A single phenylalanine, set in a loop, was the only aromatic residue at the site examined on this target, a response regulatory domain-containing protein from a Nitrospirota bacterium. Around it lay loops rich in acidic residues and a helix with a hydrophobic face. The binder was a 65-residue minibinder. All structures and changes in binding described here were predicted by computation, and none was checked by experiment.

Target sequence: MSGERILIVEDEAIQGMAAKDVLAKDGYDVMPVPFTGEEAIELIEQSPPDLAIIDITLGDEIDGIQVARHLLKKHKVPIIYLTAHTDDETIDEAKKTEPFGFIYKPCEDRDLLKMVDEALKDTDT

Starting binder sequence: GFRVRRELTRDEKNGIPRYAVRVTVIDERGRRLRFAPRFRAEYFELGMMLVEMLIEEAKRELRNQ

The predicted pose of the binder on its target:
């Protein structure tokens, strides 16, 4: 018996591991946390998640929106973006990937868990 | 055993100073895992502890391949 597979893409390692712990305690199967967009793409190519939580701003050449686009080329996976910023241009680009939603950092554990649960219920196909 | 390479560099995000640690873990057969966690500079001690934990996890992963 396994829970849904969750990908968390977050270059802030402490934050990424904390989010993994929160979701794992609630019964989800959290993939190893990639710290760069390139690492995230490698993991996706090996085994896609059931849901992806992606920090829009990653500290490398490949940003979170590019990771989402890569995932969505082959898979119907709900995307939840994490953001500390409200730059309209960046938000508009993220919206083109038709994400399930946005979580603005800092976020409470209960808000993260609630949105993940809602996103997974909404992906019935 | 394993050979581990750590490269510590400075980084920043949204004006907040950070460290980035590029890690390569190499097993006796030459297989490798690479990852590059980042953390805010004010959390240096905690960040480096996390890096060491991630290295041990990478070693376990290589042993299981």
């Amino acid at each position: 018996m396994s829970g849904e597979r969750i990908l968390i893409v977050e270059d802030e390692a402490i934050q990424g591991m904390a989010a993994k712990d929160v979701l794992a305690k609630d019964g989800y199967d959290v993939m190893p946390v990639p710290f760069t967009g390139e690492e995230a793409i490698e993991l996706i190519e090996q085994s896609p998640p059931d849901l992806a939580i992606i920090d829009i701003t990653l500290g490398d050449e490949i940003d979170g929106i590019q990771v989402a686009r890569h995932l969505l080329k082959k898979h119907k996976v709900p995307i939840i973006y994490l953001t500390a910023h409200t730059d309209d241009e960046t938000i508009d680009e993220a919206k083109k990937t038709e994400p399930f939603g946005f979580i603005y950092k800092p976020c409470e554990d209960r808000d993260l868990l609630k949105m993940v649960d809602e996103a997974l219920k909404d992906t019935d196909t | 055993g394993f050979r581990v390479r750590r490269e510590l560099t400075r980084d920043e995000k949204n004006g907040i100073p950070r460290y980035a640690v590029r890690v390569t873990v190499i097993d006796e057969r030459g297989r490798r895992l690479r990852f590059a966690p980042r953390f805010r500079a004010e959390y240096f001690e905690l960040g480096m502890m996390l890096v060491e934990m991630l290295i041990e996890e990478a070693k376990r992963e290589l042993r299981n391949q």

In the starting model, binder Lys13, Arg18 and Arg38 formed salt bridges with the target's acidic residues, among them Asp11, Glu12, Asp55 and Asp60. The binder's helix laid Leu46 and Leu50 against target Ile14, while binder Phe35, Pro37 and Leu54 gathered around the target's own Phe35. Each trial mutated the template, meaning the best design so far, and was compared with it.

Trial 1, T24E, was predicted to be neutral. Neither threonine nor glutamate at this position on the binder's second strand kept a steady contact with the target. Binder Lys13 no longer lay near the like-charged target Lys105, but that brought no evident benefit, and the template was unchanged.

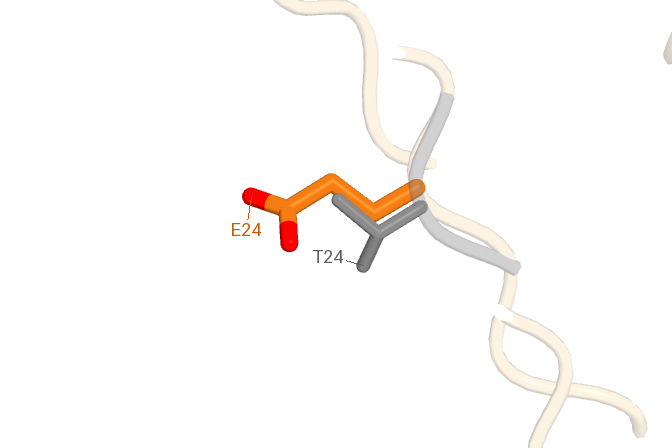
T24E, with no target residue near enough to draw; close-ups show the old side chain in gray, the new one in orange and target residues in blue. The close-ups each come from a single predicted structure, whose polar contacts are dashed; the description keeps to bonds found in a majority of the models.

Trial 2 combined N14H+R34K+P37A and ranked worse. In the binder's loops, Asn14 had hydrogen-bonded to target His85 and Pro37 had rested on target Phe35, while Arg34, on the third strand, only grazed target Glu39. The variant could not be placed reliably on the target, and the loss could not be assigned to any one mutation.

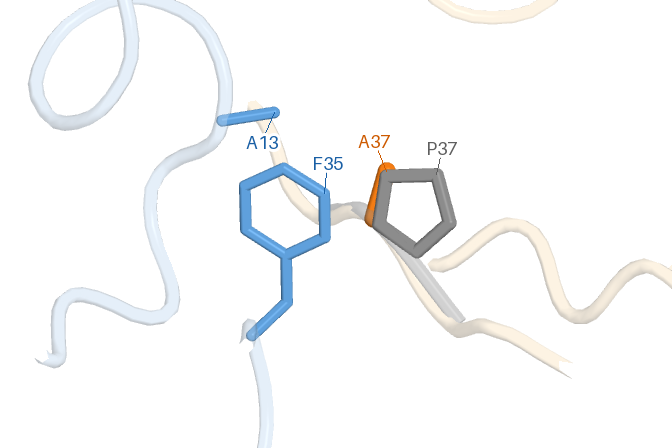
P37A beside target Ala13 and Phe35.

In trial 3, E61R ranked about level with the template. Glu61, on the binder's helix, had no lasting partner, whereas the arginine reached target Pro32. The added contact made no apparent difference, and the mutation was set aside.

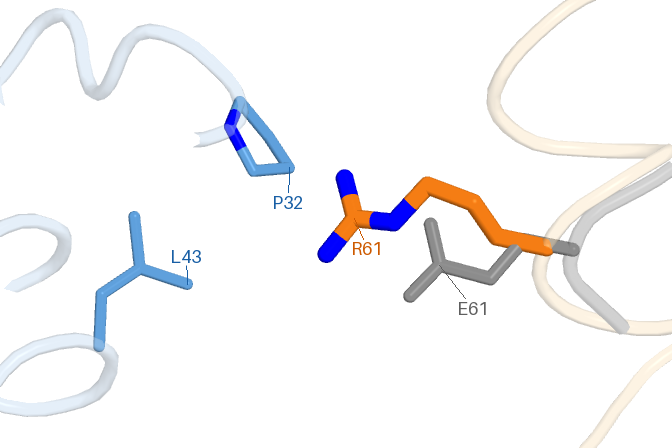
E61R near target Pro32 and Leu43.

F35M, in trial 4, was predicted to bind better and became the template. The binder's phenylalanine, on the third strand, had packed against target Phe35, while methionine only brushed that ring and target Glu39. Lighter contact does not itself explain a gain, though a flexible, unbranched chain may have let neighboring residues settle more easily.

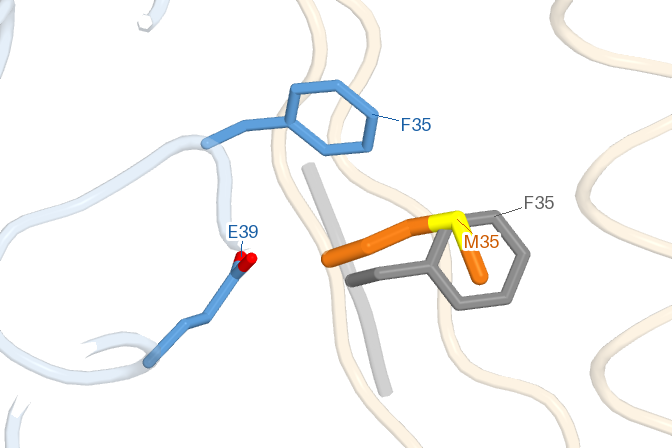
F35M next to target Phe35 and Glu39.

Trial 5, R18I, was predicted to be strongly deleterious. From the second strand, binder Arg18 had formed salt bridges with target Asp11 and Glu12 and lain against the latter. Isoleucine is short and uncharged, and with it no convincing complex emerged. The acidic loop probably needed a long, positive partner here.

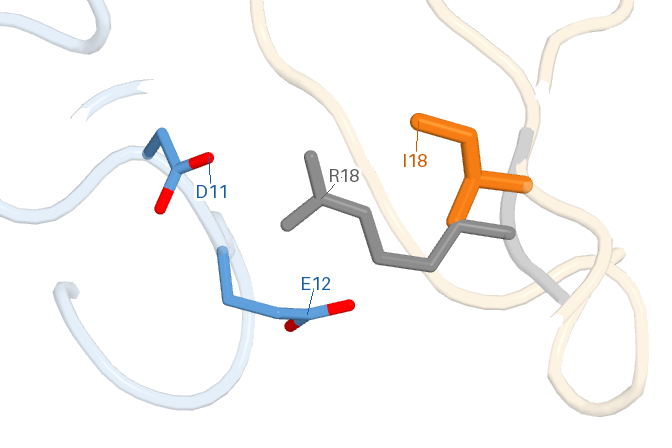
R18I facing target Asp11 and Glu12.

Trial 6, K13E+R38L+L50I, came out far behind in the prediction. Binder Lys13 had paired with target Asp11 and Asp55. Binder Arg38 had paired with target Asp60 and bonded to the Gly59 backbone, and binder Leu50 had covered target Ala13, Ile14 and Met17. The variant had no dependable binding geometry. Reversing one positive charge and removing another beside so many carboxylates was a plausible cause, although the mutations were not separated.

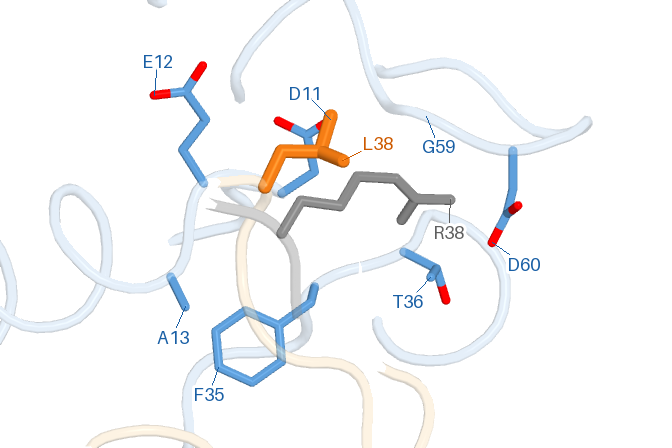
R38L, with the variant laid onto the earlier pose, among target Asp11, Glu12, Gly59 and Asp60.

P37I ranked far worse in trial 7. The binder's Pro37 had packed against target Phe35 from the loop just before the fourth strand, and the isoleucine variant found no well-defined position on the target. Since both residues are nonpolar, proline's compact ring or its restraint on the backbone was probably what mattered.

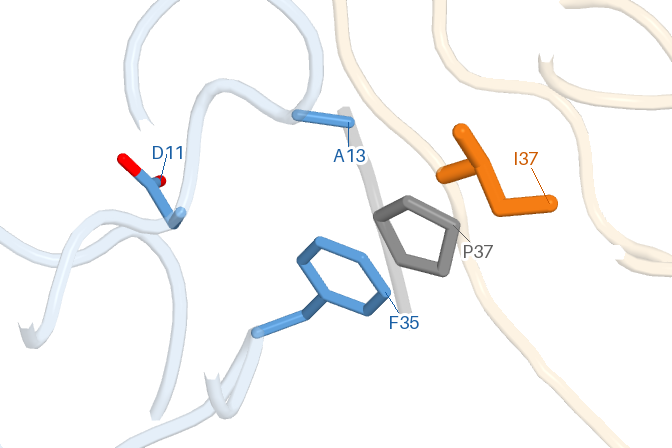
P37I near target Asp11, Ala13 and Phe35.

In trial 8, M35L was expected to hurt. Leucine restored packing against target Phe35, which methionine had only skimmed, but binder Arg38 lost its packing on target Gly59. Both residues that pressed on the target's ring, phenylalanine and leucine, thus trailed methionine, suggesting that a firmer contact here came at a cost nearby.

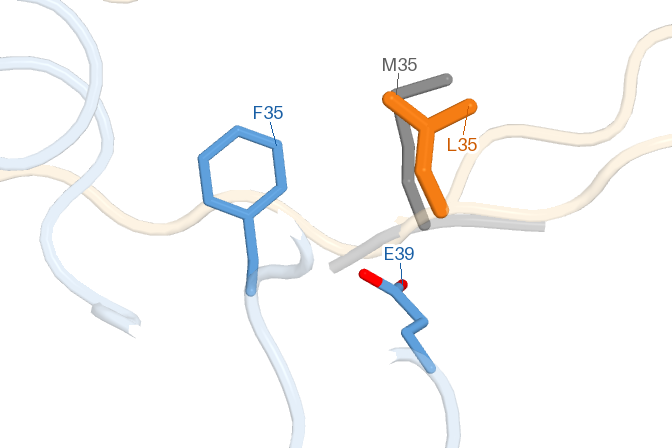
M35L beside target Phe35 and Glu39.

Trial 9, K13P+R38Y, was predicted to bind much worse, and its placement was uncertain. The mutations removed the binder charges that had met target Asp11, Asp55 and Asp60. Proline also lacks a backbone NH and fits poorly in most strands, so it may have disturbed the binder's first strand as well.

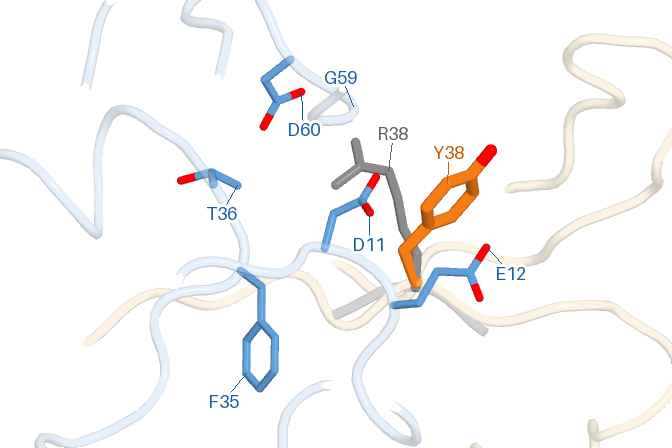
R38Y, with the variant superimposed on the earlier pose, near target Asp11, Glu12, Gly59 and Asp60.

K13Q alone, in trial 10, also ranked far worse and gave no trustworthy pose. Binder Lys13 had bridged target Asp11 and Asp55 and donated a hydrogen bond to the Thr57 backbone. Glutamine can donate hydrogen bonds but is shorter and neutral. The result suggested that this pocket favored a positive charge, even with target Lys105 close by.

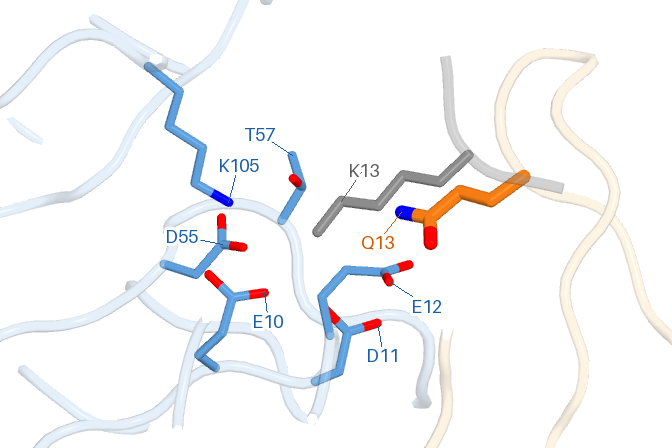
K13Q among target Asp11, Asp55, Thr57 and Lys105.

Trial 11, P37W, was expected to hurt greatly. A large indole might have stacked on target Phe35 where the binder's proline had sat, but no credible complex was obtained. As with isoleucine, added bulk or the loss of proline's rigidity could have been responsible.

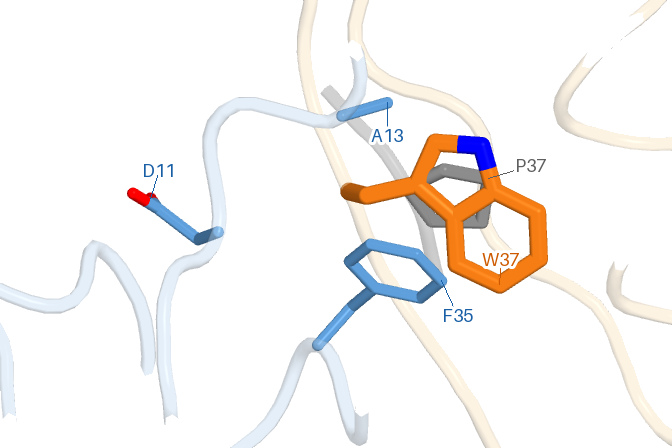
P37W close to target Asp11, Ala13 and Phe35.

In trial 12, A20L+F39V came out ahead in the prediction and became the template. Binder position 20, on the second strand, had no steady target contact before or after. On the fourth strand, valine gave up the packing of Phe39 on target Ile14, and binder Tyr43 lost touch with Ile14 too. In exchange, binder Lys13 gained a hydrogen bond to target Thr57, Pro37 reached target Ala13, and Arg40 settled against target Glu12. The pair may have repacked the binder so that it sat better on the acidic loop, but neither mutation was tested alone.

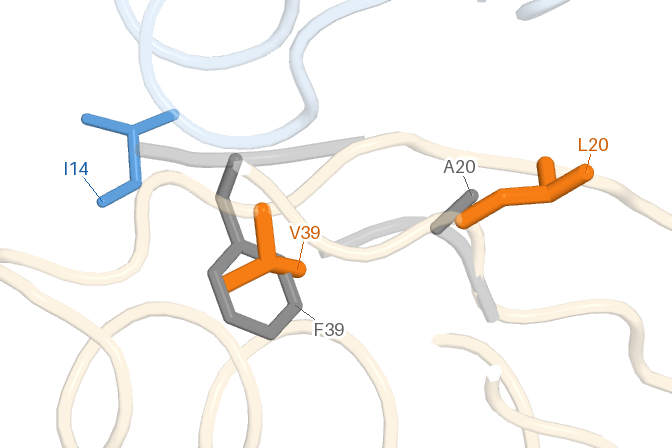
F39V and A20L, shown with target Ile14.

Trial 13, G47I+L50F, was predicted to be severely deleterious. Both positions lay on the binder's helix, where Gly47 had just touched target Ile14 and Leu50 had packed against target Ala13, Ile14 and Met17. The variant could not be docked with any certainty. Enlarging both residues probably crowded the space between the helices.

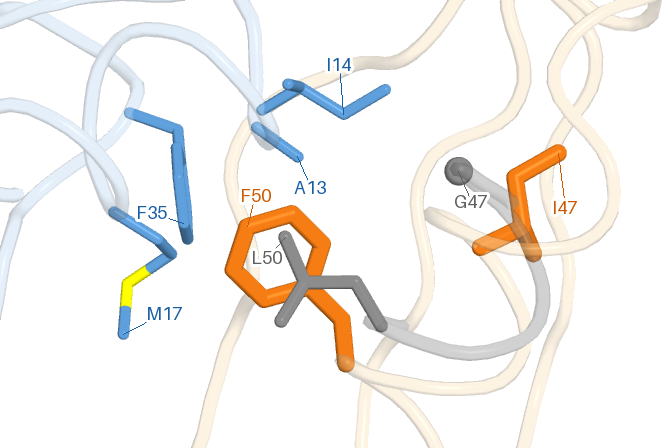
L50F and G47I, with the variant laid onto the earlier pose, against target Ala13, Ile14, Met17 and Phe35.

R40Q ranked worse in trial 14. Binder Arg40, on the fourth strand, had both packed against target Glu12 and formed a salt bridge with it. Glutamine kept the packing and made a hydrogen bond to Glu12 through its backbone, which apparently did not make up for the missing charge.

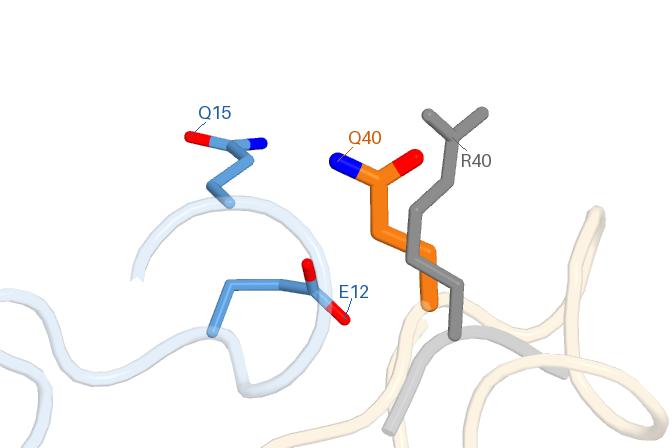
R40Q beside target Glu12 and Gln15.

Trial 15, A36K+R38H, fell far behind in the prediction, with no reliable pose. The backbone of binder Ala36, in a loop, had hydrogen-bonded to target Glu39, a bond that lysine could in principle retain. Histidine is shorter than arginine and mostly uncharged, so it was unlikely to preserve the salt bridge to target Asp60. The share of each mutation remained unknown.

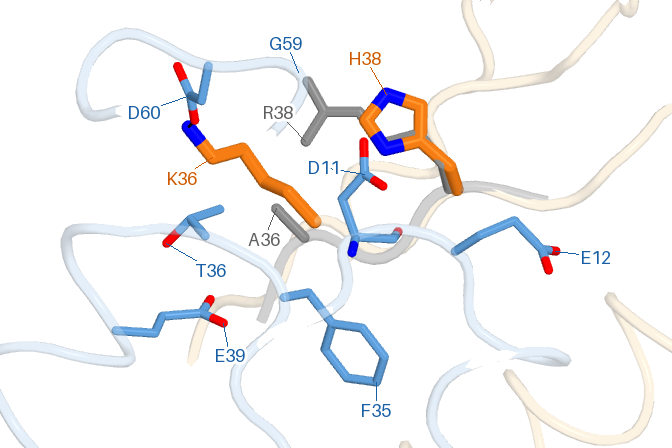
R38H and A36K near target Asp11, Glu39, Gly59 and Asp60.

Trial 16 tested R38N by itself, and it ranked far worse, again without a settled complex. Binder Arg38 had made backbone-to-backbone hydrogen bonds with target Asp11 and Ala13, which asparagine should also be able to form. The loss therefore pointed to the side chain, which had lain along target Asp11, Glu12 and Gly59 and delivered its charge to Asp60.

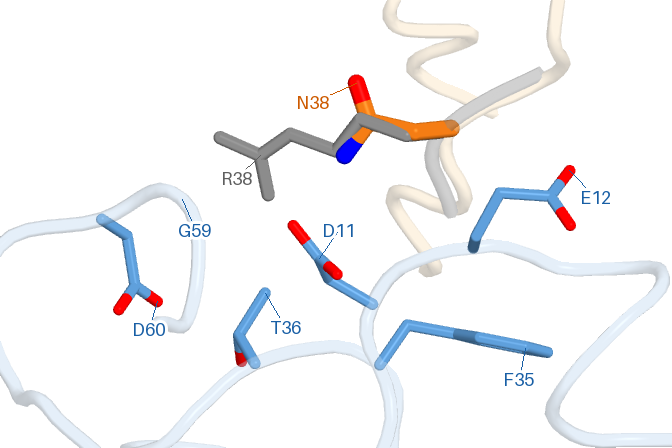
R38N among target Asp11, Glu12, Gly59 and Asp60.

L50V, in trial 17, was predicted to be beneficial and was carried forward. Valine on the binder's helix still packed against target Ala13 and Met17 but no longer reached Ile14. Binder Arg40 also lost its salt bridge to target Glu12, so that bridge was not indispensable. No new contact accounted for the gain, though a smaller side chain may have suited a tight space between the helices.

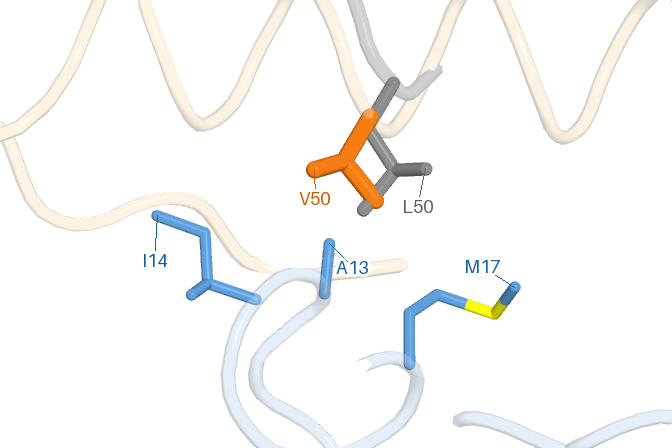
L50V against target Ala13, Ile14 and Met17.

Trial 18, T24E+R60E+E61R, ranked better and became the template. Binder positions 24 and 60 had no steady target contact before or after, while Arg61 again met target Pro32. Elsewhere, binder Arg18 gained packing and a salt bridge with target Glu12, and binder Arg38 packed on that glutamate too. T24E and E61R had each been neutral on the starting design, and R60E was never tried alone, so the benefit could have come from R60E, the combination or the altered template.

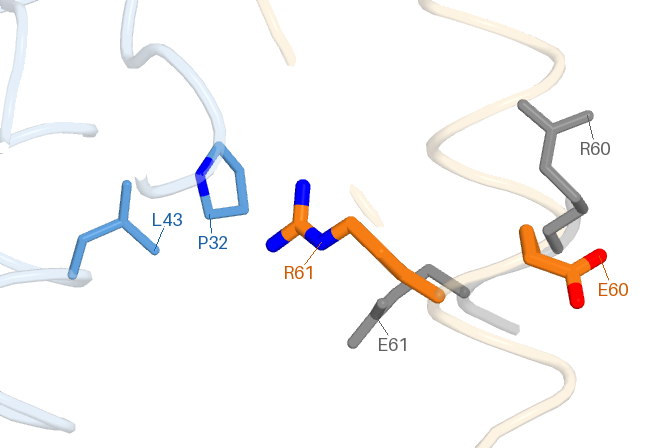
E61R and R60E, shown with target Pro32 and Leu43.

In trial 19, P37L+R38Y was predicted to bind far worse. The binder shifted on the target, and Leu37 touched target Asp11 and Ala13 but left Phe35. Tyr38 kept the backbone hydrogen bonds and packing of arginine, yet lost the salt bridge to target Asp60 and the hydrogen bond to Gly59. Binder Lys13 separated from target Asp11 and Asp55, and binder Arg18 from Asp11. New contacts from binder Leu20, Arg22 and Ala36 to target Glu61 evidently did not compensate.

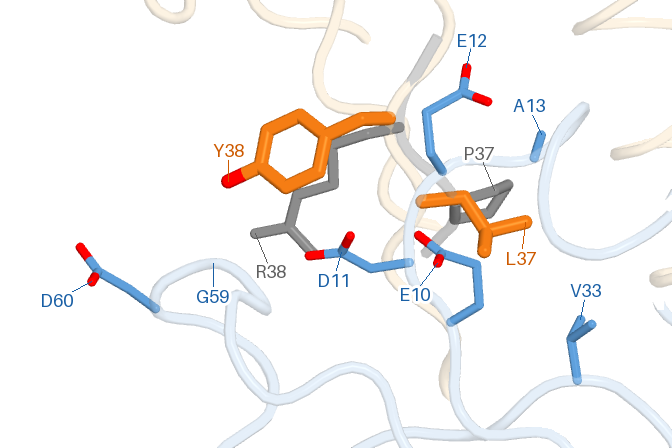
R38Y and P37L near target Asp11, Glu12, Ala13, Gly59 and Asp60.

The best design was therefore that of trial 18, carrying A20L+T24E+F35M+F39V+L50V+R60E+E61R. It ranked far better than the starting design, and its interface was predicted with confidence.

Final binder sequence: GFRVRRELTRDEKNGIPRYLVRVEVIDERGRRLRMAPRVRAEYFELGMMVVEMLIEEAKERLRNQ

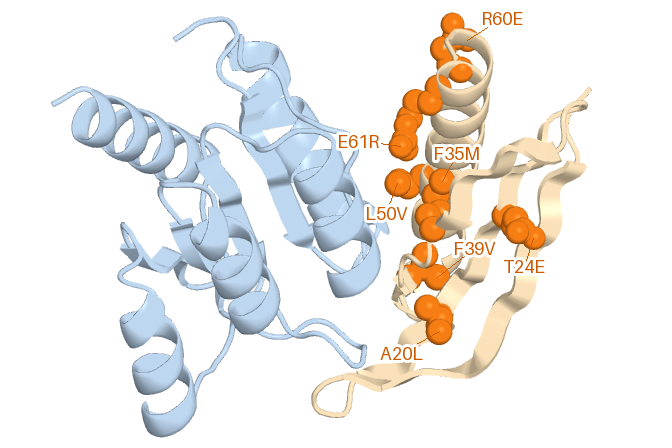
The whole final complex, with the target in pale blue, the binder in pale orange and the side chains that differ from the start as orange spheres.

Above all, the predictions favored long, positive side chains facing the target's acidic residues: binder Lys13 for Asp11 and Asp55, Arg18 for Asp11 and Glu12, and Arg38 for Asp60. A neutral replacement at any of these positions was predicted to be very costly, while replacing Arg40, beside target Glu12, cost less. Binder Pro37, against target Ala13 and Phe35, was preferred to every alternative tried, and the neighboring backbone at positions 36 and 38 supplied hydrogen bonds to the target.

On the hydrophobic side, the predictions favored modest or flexible side chains: methionine at binder position 35, valine at 50 and, together with Leu20, valine at 39. Binder Leu46 and Leu54 covered target Ile14, Met17 and Phe35, and binder Glu57 paired with target Lys20, although these positions were never varied. The changes to avoid were removing positive charge from the acidic site, replacing the proline, and adding bulk at binder positions 47 and 50 together.